Target, a VOC domain-containing protein: MDVEFQPGRNIAMKIPPHEHQNTVRFYRDVLRFTEMPATGGDDTPRFEFGDKVLWLDKVPGLSQAEIWLEVITNDIGEAAEYLKEQDCHRRDEIEPLPEGLKAFWISSPSNIIHLVASSDDT

Starting binder, a nanobody: QVQLVESGGGSVQAGGSLRLSCAASGVTSRLSLMGWFRQAPGKQREFVAAITVKSGTTYYADSVKGRFTITRDNAKNTMYLQMDSLKPEDTAVYYCNAEEVYKSLLLREYWGQGTQVTVSS

The predicted pose of the binder on its target:
Amino acid sequence: MDVEFQPGRNIAMKIPPHEHQNTVRFYRDVLRFTEMPATGGDDTPRFEFGDKVLWLDKVPGLSQAEIWLEVITNDIGEAAEYLKEQDCHRRDEIEPLPEGLKAFWISSPSNIIHLVASSDDT
Amino acid sequence: QVQLVESGGGSVQAGGSLRLSCAASGVTSRLSLMGWFRQAPGKQREFVAAITVKSGTTYYADSVKGRFTITRDNAKNTMYLQMDSLKPEDTAVYYCNAEEVYKSLLLREYWGQGTQVTVSS
């Protein structure tokens, strides 16, 4: 099996609504990190974070901030089978995936959510 | 499925101008950002300019501020990069880029095939 994994570019910080504004100000005004162009969708703030992009998501219902990570694979089907064989827990219930996006959710052993996404654009 | 086609590249003397175009097809309402990147031989691809689809807010790399202007024609789904006062350092393959964003980790990026810009001294 020639499945490969690489770190993705995107990191999402999931932030309770009452802490979100102060967290954005921390990266923007205190640390003075470079803010990237706002997205047209929900205008989620995002910052350069080394070679990564740090997204600051406002998430209703959270009591405590979380970090969600991204992993890129060369073969989404083989990655799913391989991770299942390694007793990795699927978490597709955590957030709906858009139609046509080749991806799935997992929990790491420490219960950190990771998106596993295809490097292929099909 | 969004497809991006660049045009307008070519060769020009230092101090000259070029205008790049990027025509987008298959665009959805989730298209949020369009931009330009460039890559010179042996270097990493670098950001040049971007424009938000909804608000038209523009962003520029420091190396091109005051010389390059990005615009977008919403009716034609076409983005333009006007490049003035070109320098040999601007020589690169220029790539059109677009993002469709559902959520922070759930996005699609699209890239054009690239167009060569060569600036002679």

The site was a patch of target strands bearing Trp55, Trp105 and Leu115, flanked by loops around Pro37 and Pro98. The binder's CDR3 lay across the strands, while CDR1 and CDR2 met target Pro37. Numbering is sequential along each chain. All structures and binding effects were computed, not measured, and may be mistaken.

## Design 1: T52N, S104M

These replacements helped predicted binding, and the design became the current lead. In CDR2, Thr52 had only grazed target Ala38, whereas Asn52 hydrogen-bonded to the backbone of target Gly40. In CDR3, Met104 gave up serine's hydrogen bond to target Asp57 for broader packing around target Trp55. The pose shifted, and neither replacement could be credited alone.

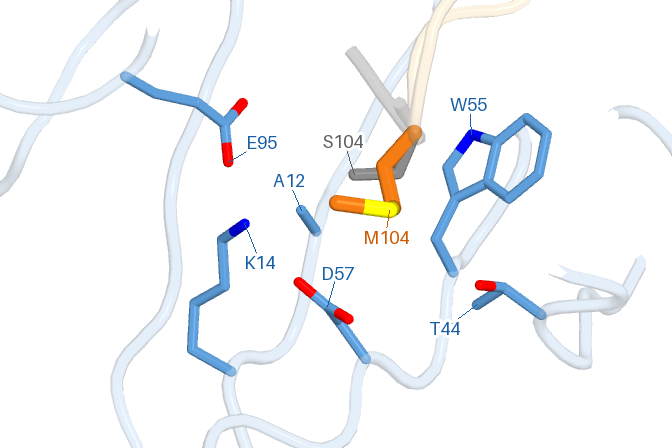
S104M, with the old side chain gray, the new one orange, and target residues including Trp55 and Asp57 blue. Throughout, dashed lines are the polar contacts of just the one model drawn; the discussion ignores those that don't recur across predictions.

## Design 2: S32T, V101L, L107Y

Against the current lead, this variant's modelled binding was inferior. Binder Thr32 and Tyr107 gained hydrogen bonds to target Thr39 and Arg9, respectively. However, the pose moved, binder position 101 lost target Trp55, and binder Leu106 lost its backbone bond to target Asn10, perhaps outweighing those gains.

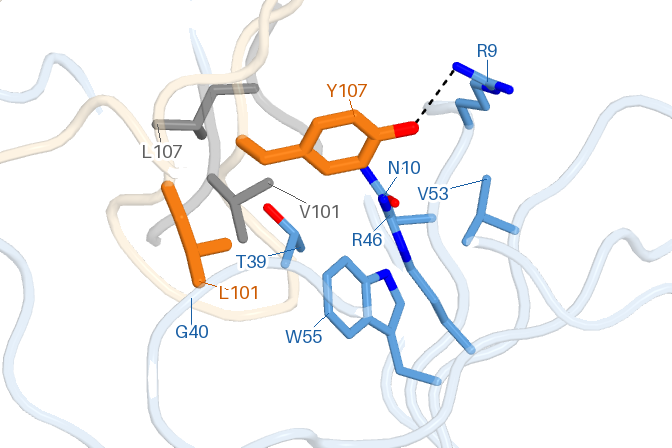
L107Y and V101L with target Arg9, Asn10, Thr39 and Trp55.

## Design 3: S32Y, L105N

The computed result was a large loss, and no reliable pose emerged. Binder Leu105 had rested against target Asn10 and Leu115, so a polar amide may have suited this partly hydrophobic spot poorly. Tyrosine at binder position 32 could also have crowded the target's Gly40 loop.

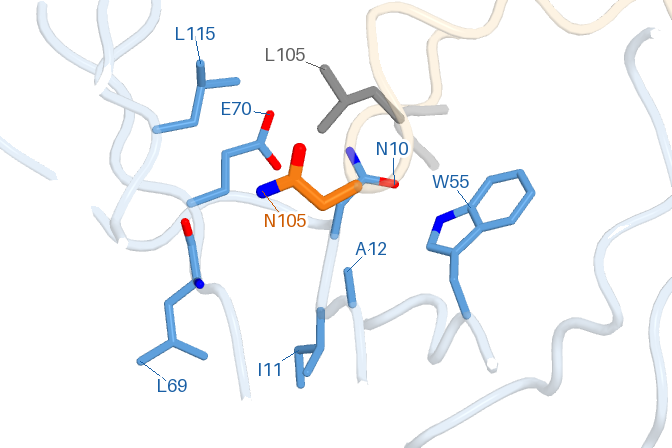
L105N laid onto the earlier pose, with target Asn10 and Leu115.

## Design 4: N52T, K103G

This sequence was predicted to bind far more loosely. Binder position 52 lost its bond to target Gly40, position 103 lost its packing against target Glu95, and the pose shifted. Threonine's shorter reach and glycine's flexibility were both plausible causes.

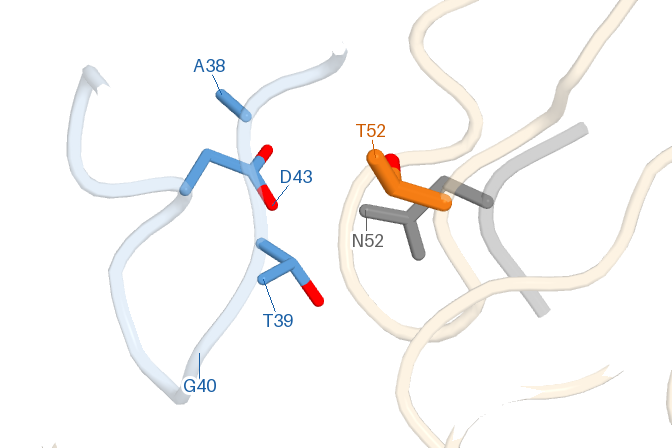
N52T with target Ala38, Gly40 and Asp43.

## Design 5: S32Y, L33F

Expected binding was greatly diminished by this CDR1 pair, and the binder could not be placed with confidence. Its Ser32 had skimmed target Thr39 and Gly40, while its Leu33 sat against target Pro37 and Thr39. Two aromatic rings may have been too bulky there.

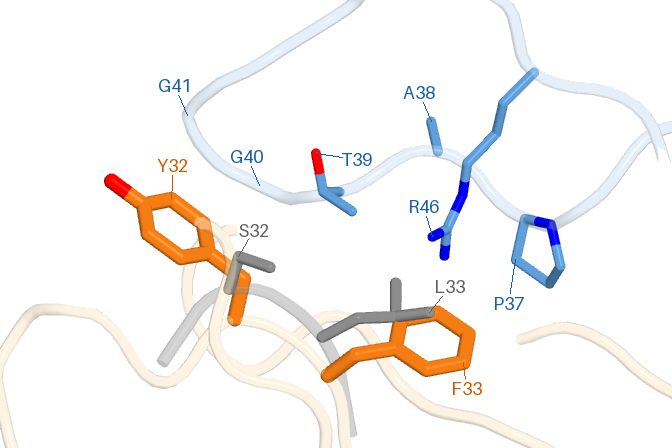
L33F and S32Y with target Pro37, Thr39 and Gly40.

## Design 6: R30K, L107I, E109F

These replacements appeared to compromise predicted binding severely. In a shifted pose, binder Lys30 lost arginine's bond to the target's Glu99 backbone, and binder Ile107 lay against target Trp55 instead of Leu101. Uncharged phenylalanine could not preserve binder Glu109's salt bridge to target Arg9.

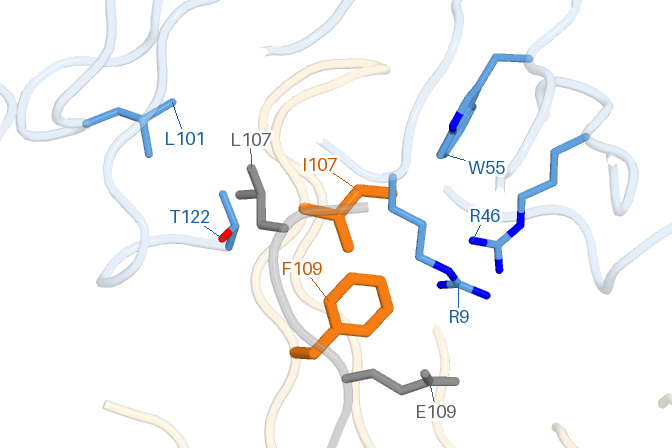
L107I and E109F with target Arg9, Trp55 and Leu101.

## Design 7: N52T, Y59V

This CDR2 pair badly hurt modelled binding and left the pose uncertain. Binder Asn52 and Tyr59 had hydrogen-bonded to the target backbone at Gly40 and Ala38. Threonine probably reached less well, and valine had no hydroxyl to offer.

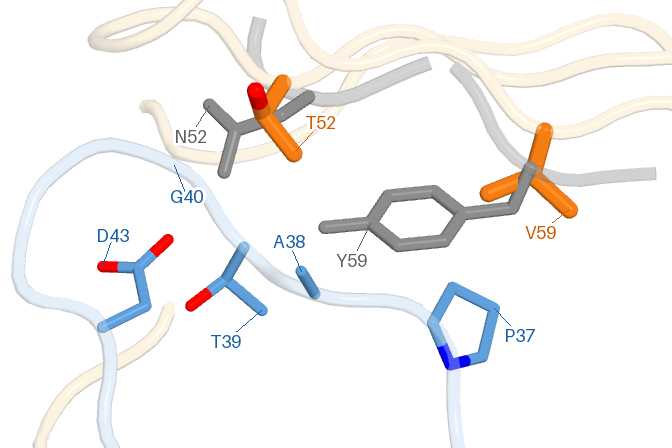
N52T and Y59V with target Pro37, Ala38 and Gly40.

## Design 8: Y102W, L105I

Predicted binding was superior, making this the current lead. Binder Trp102 kept tyrosine's bond to the target's Pro96 backbone and its packing against target Leu97 and Pro98. Binder Ile105 retained target Leu115 and exchanged Asn10 for Trp105. A better hydrophobic fit at either position could have explained the gain.

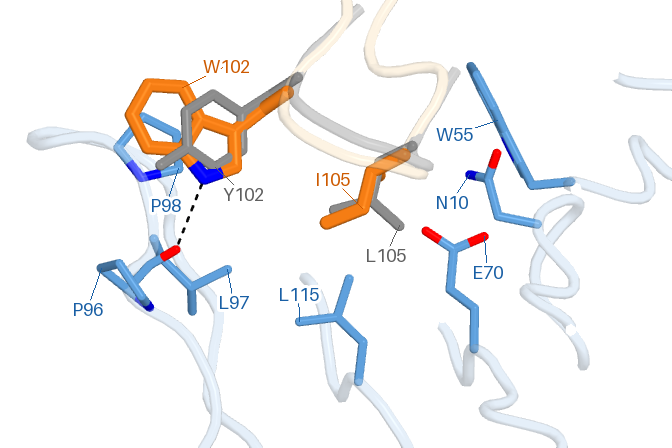
L105I and Y102W with target Pro96, Leu97, Pro98 and Leu115.

## Design 9: R30P, A50V, S55F

The result was a large predicted loss relative to the current lead. Binder Pro30 lost arginine's contact with target Pro98, while binder Val50 stayed against target Pro37. Binder Phe55 traded serine's bond to target Asp43 for packing against Gly40 and Gly41, possibly explaining why binder Asn52 lost its bond to that loop's Gly40.

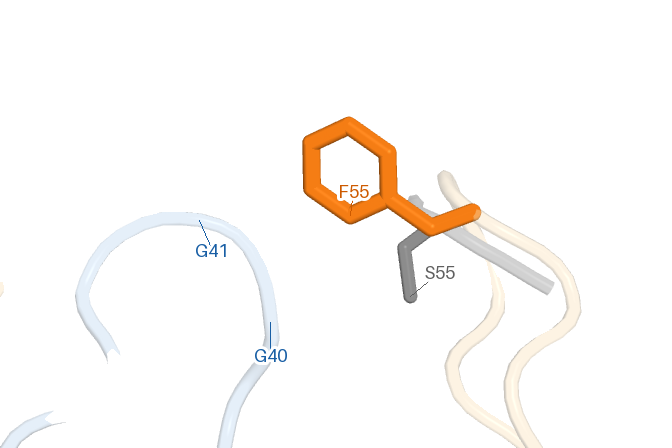
S55F beside target Gly40 and Gly41, with the old binder laid onto the new pose.

## Design 10: Y59R, L106I

This sequence was computed to bind much more weakly. Binder Arg59 reached the target backbone at Glu35 and Met36 but abandoned Ala38 and Asp43. Binder Ile106 kept its backbone bond to target Asn10, while its packing moved from target Arg9 to Val53 and Trp55. The contacts did not explain so large a drop.

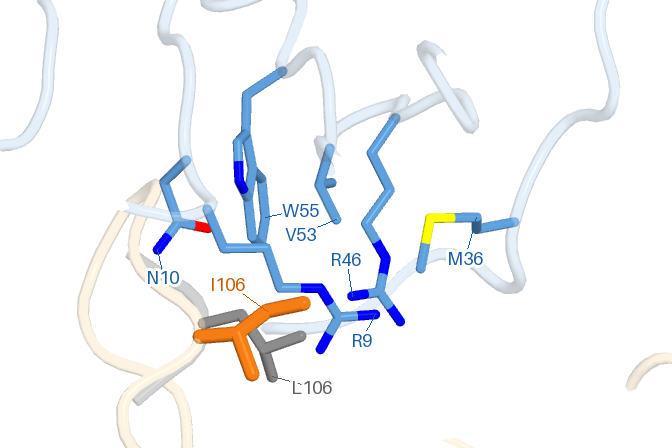
L106I with target Arg9, Asn10, Val53 and Trp55.

## Design 11: N52T, K54R, K103G

Predicted binding was sharply diminished, with no dependable pose. Binder Asn52 had bonded to target Ala38, Gly40 and Asp43, while the two lysines had leaned on target Gly40 and Glu95. Disturbing contacts with both flanking loops may have been too much.

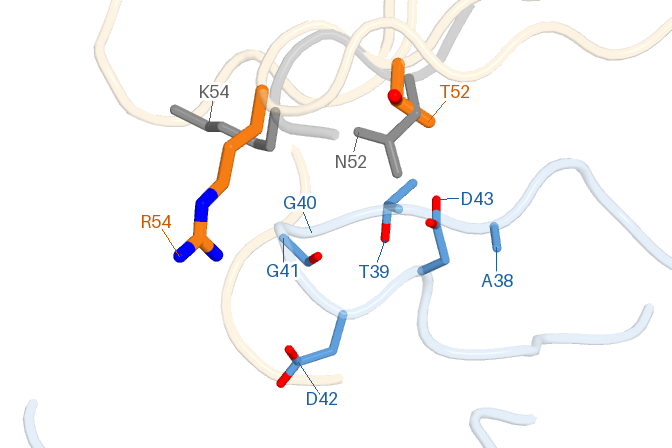
N52T and K54R laid onto the earlier pose, with target Ala38, Gly40 and Asp43.

## Design 12: L33I, K103E, I105V

These replacements appeared to compromise modelled binding. Binder Ile33 preserved leucine's contacts, but binder Glu103 put a negative charge beside target Glu95, and the smaller binder Val105 lost target Trp105. Repulsion and poorer packing were both possible costs.

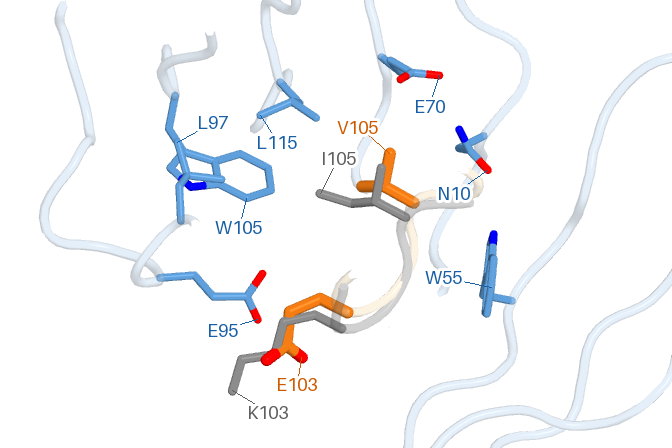
I105V and K103E with target Glu95, Trp105 and Leu115.

## Design 13: A50E, M104I

This pair greatly hurt predicted binding, and the pose was unresolved. Glutamate brought bulk and charge where binder Ala50 had met target Pro37. Branched isoleucine might also have disturbed the backbone bond between binder position 104 and target Trp55.

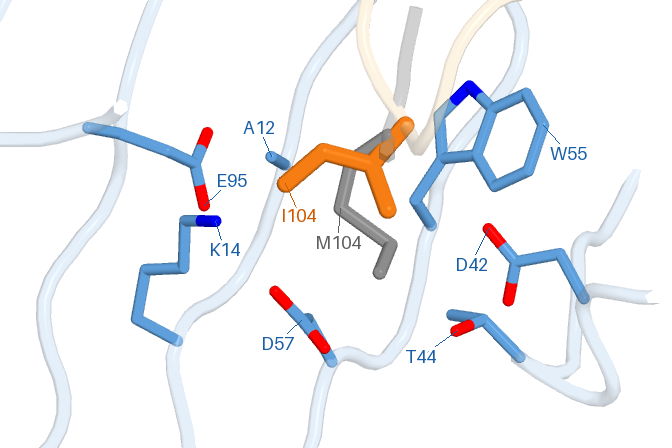
M104I with target Ala12, Thr44, Trp55 and Asp57.

## Design 14: W102I, L107W

Against the current lead, computed binding was far inferior. Binder Ile102 lost the hydrogen bond to target Pro96 and contact with Leu97, suggesting that this loop preferred an aromatic hydrogen-bond donor. Binder Trp107 added contact with target Asp121, though its bulk may also have carried a cost.

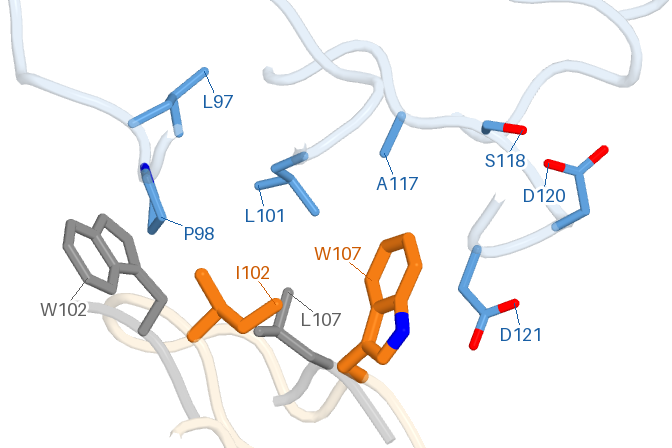
W102I and L107W with target Leu97, Pro98, Leu101 and Asp121.

## Design 15: L31I, S32G, M104S

The result was a predicted gain, and this design became the current lead. Binder position 31 made no lasting contact before or after. Binder Gly32 bonded backbone to backbone with target Gly40, perhaps letting the loops fit more closely. Binder Ser104 surrendered methionine's wider packing but held target Trp55 and recovered the bond to Asp57. The individual contributions were not separated.

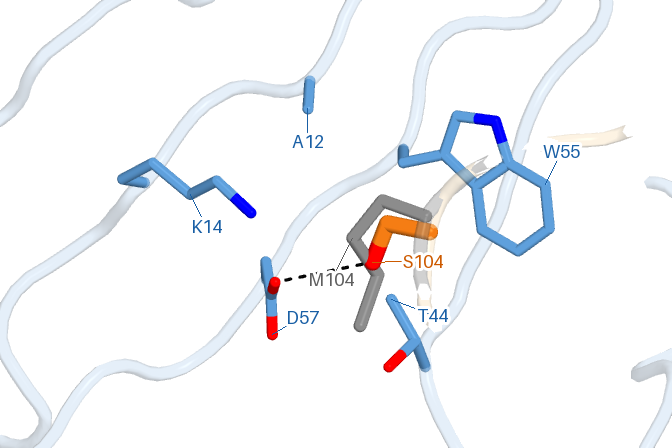
M104S with target Trp55 and Asp57.

## Design 16: Y59R, K103R

This sequence was expected to bind more loosely. Binder Arg59 again reached target Glu35 and Met36, this time leaving Pro37 and Ala38. Binder Arg103 kept target Glu95 and added Pro96. Both designs containing Y59R lost ground, hinting that tyrosine fitted better.

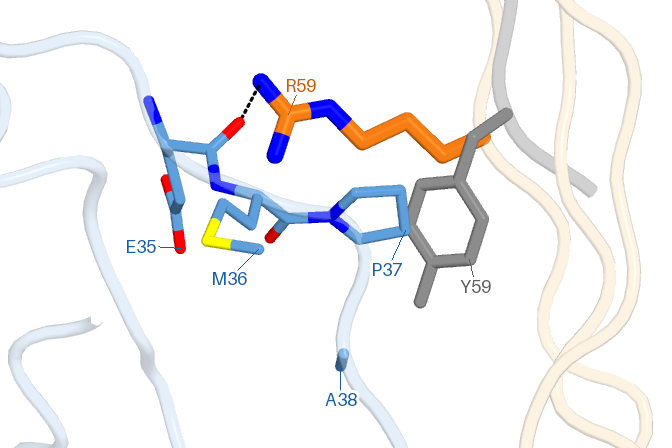
Y59R with target Glu35, Met36, Pro37 and Ala38.

## What the predictions favored

Design 15 was best overall, with a confidently modelled interface and far better predicted binding than the start. It carried L31I, S32G, T52N, Y102W and L105I, with position 104 back at serine.

Final sequence: QVQLVESGGGSVQAGGSLRLSCAASGVTSRIGLMGWFRQAPGKQREFVAAINVKSGTTYYADSVKGRFTITRDNAKNTMYLQMDSLKPEDTAVYYCNAEEVWKSILLREYWGQGTQVTVSS

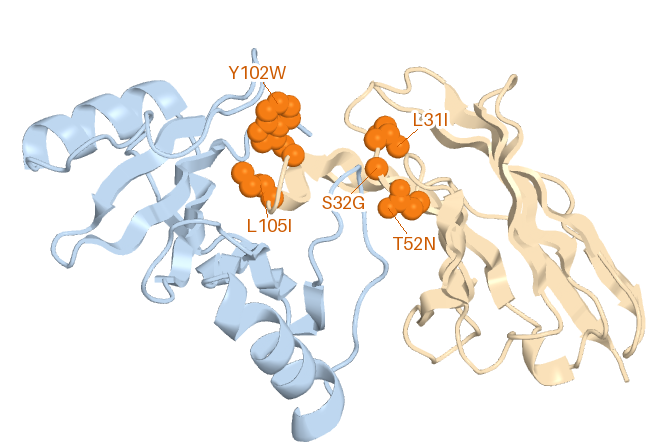
The final complex, with the target pale blue, the binder pale orange, and side chains differing from the start as orange spheres.

Every design combined replacements, so preferences at single positions remained inferences. Along the target's Pro37–Gly40 loop, the predictions favored hydrogen bonds to the backbone from binder Gly32, Asn52 and Tyr59, with nonpolar Leu33 and Ala50 against the proline.

On the target strands, they favored hydrophobic isoleucine or leucine at binder position 105, serine or methionine at 104, and backbone bonds from 104 and 106. The target's Pro96–Pro98 stretch suited an aromatic donor such as binder Trp102. Binder Glu99 and Glu109 supplied negative charges for target Arg46 and Arg9, while binder Lys103 lay beside target Glu95.

The predictions disfavored binders with aromatic bulk at 32, 33 or 55, glutamate at 50, threonine at 52, arginine or valine at 59, glycine or glutamate at 103, a polar or smaller residue at 105, or any tested replacement of Leu107.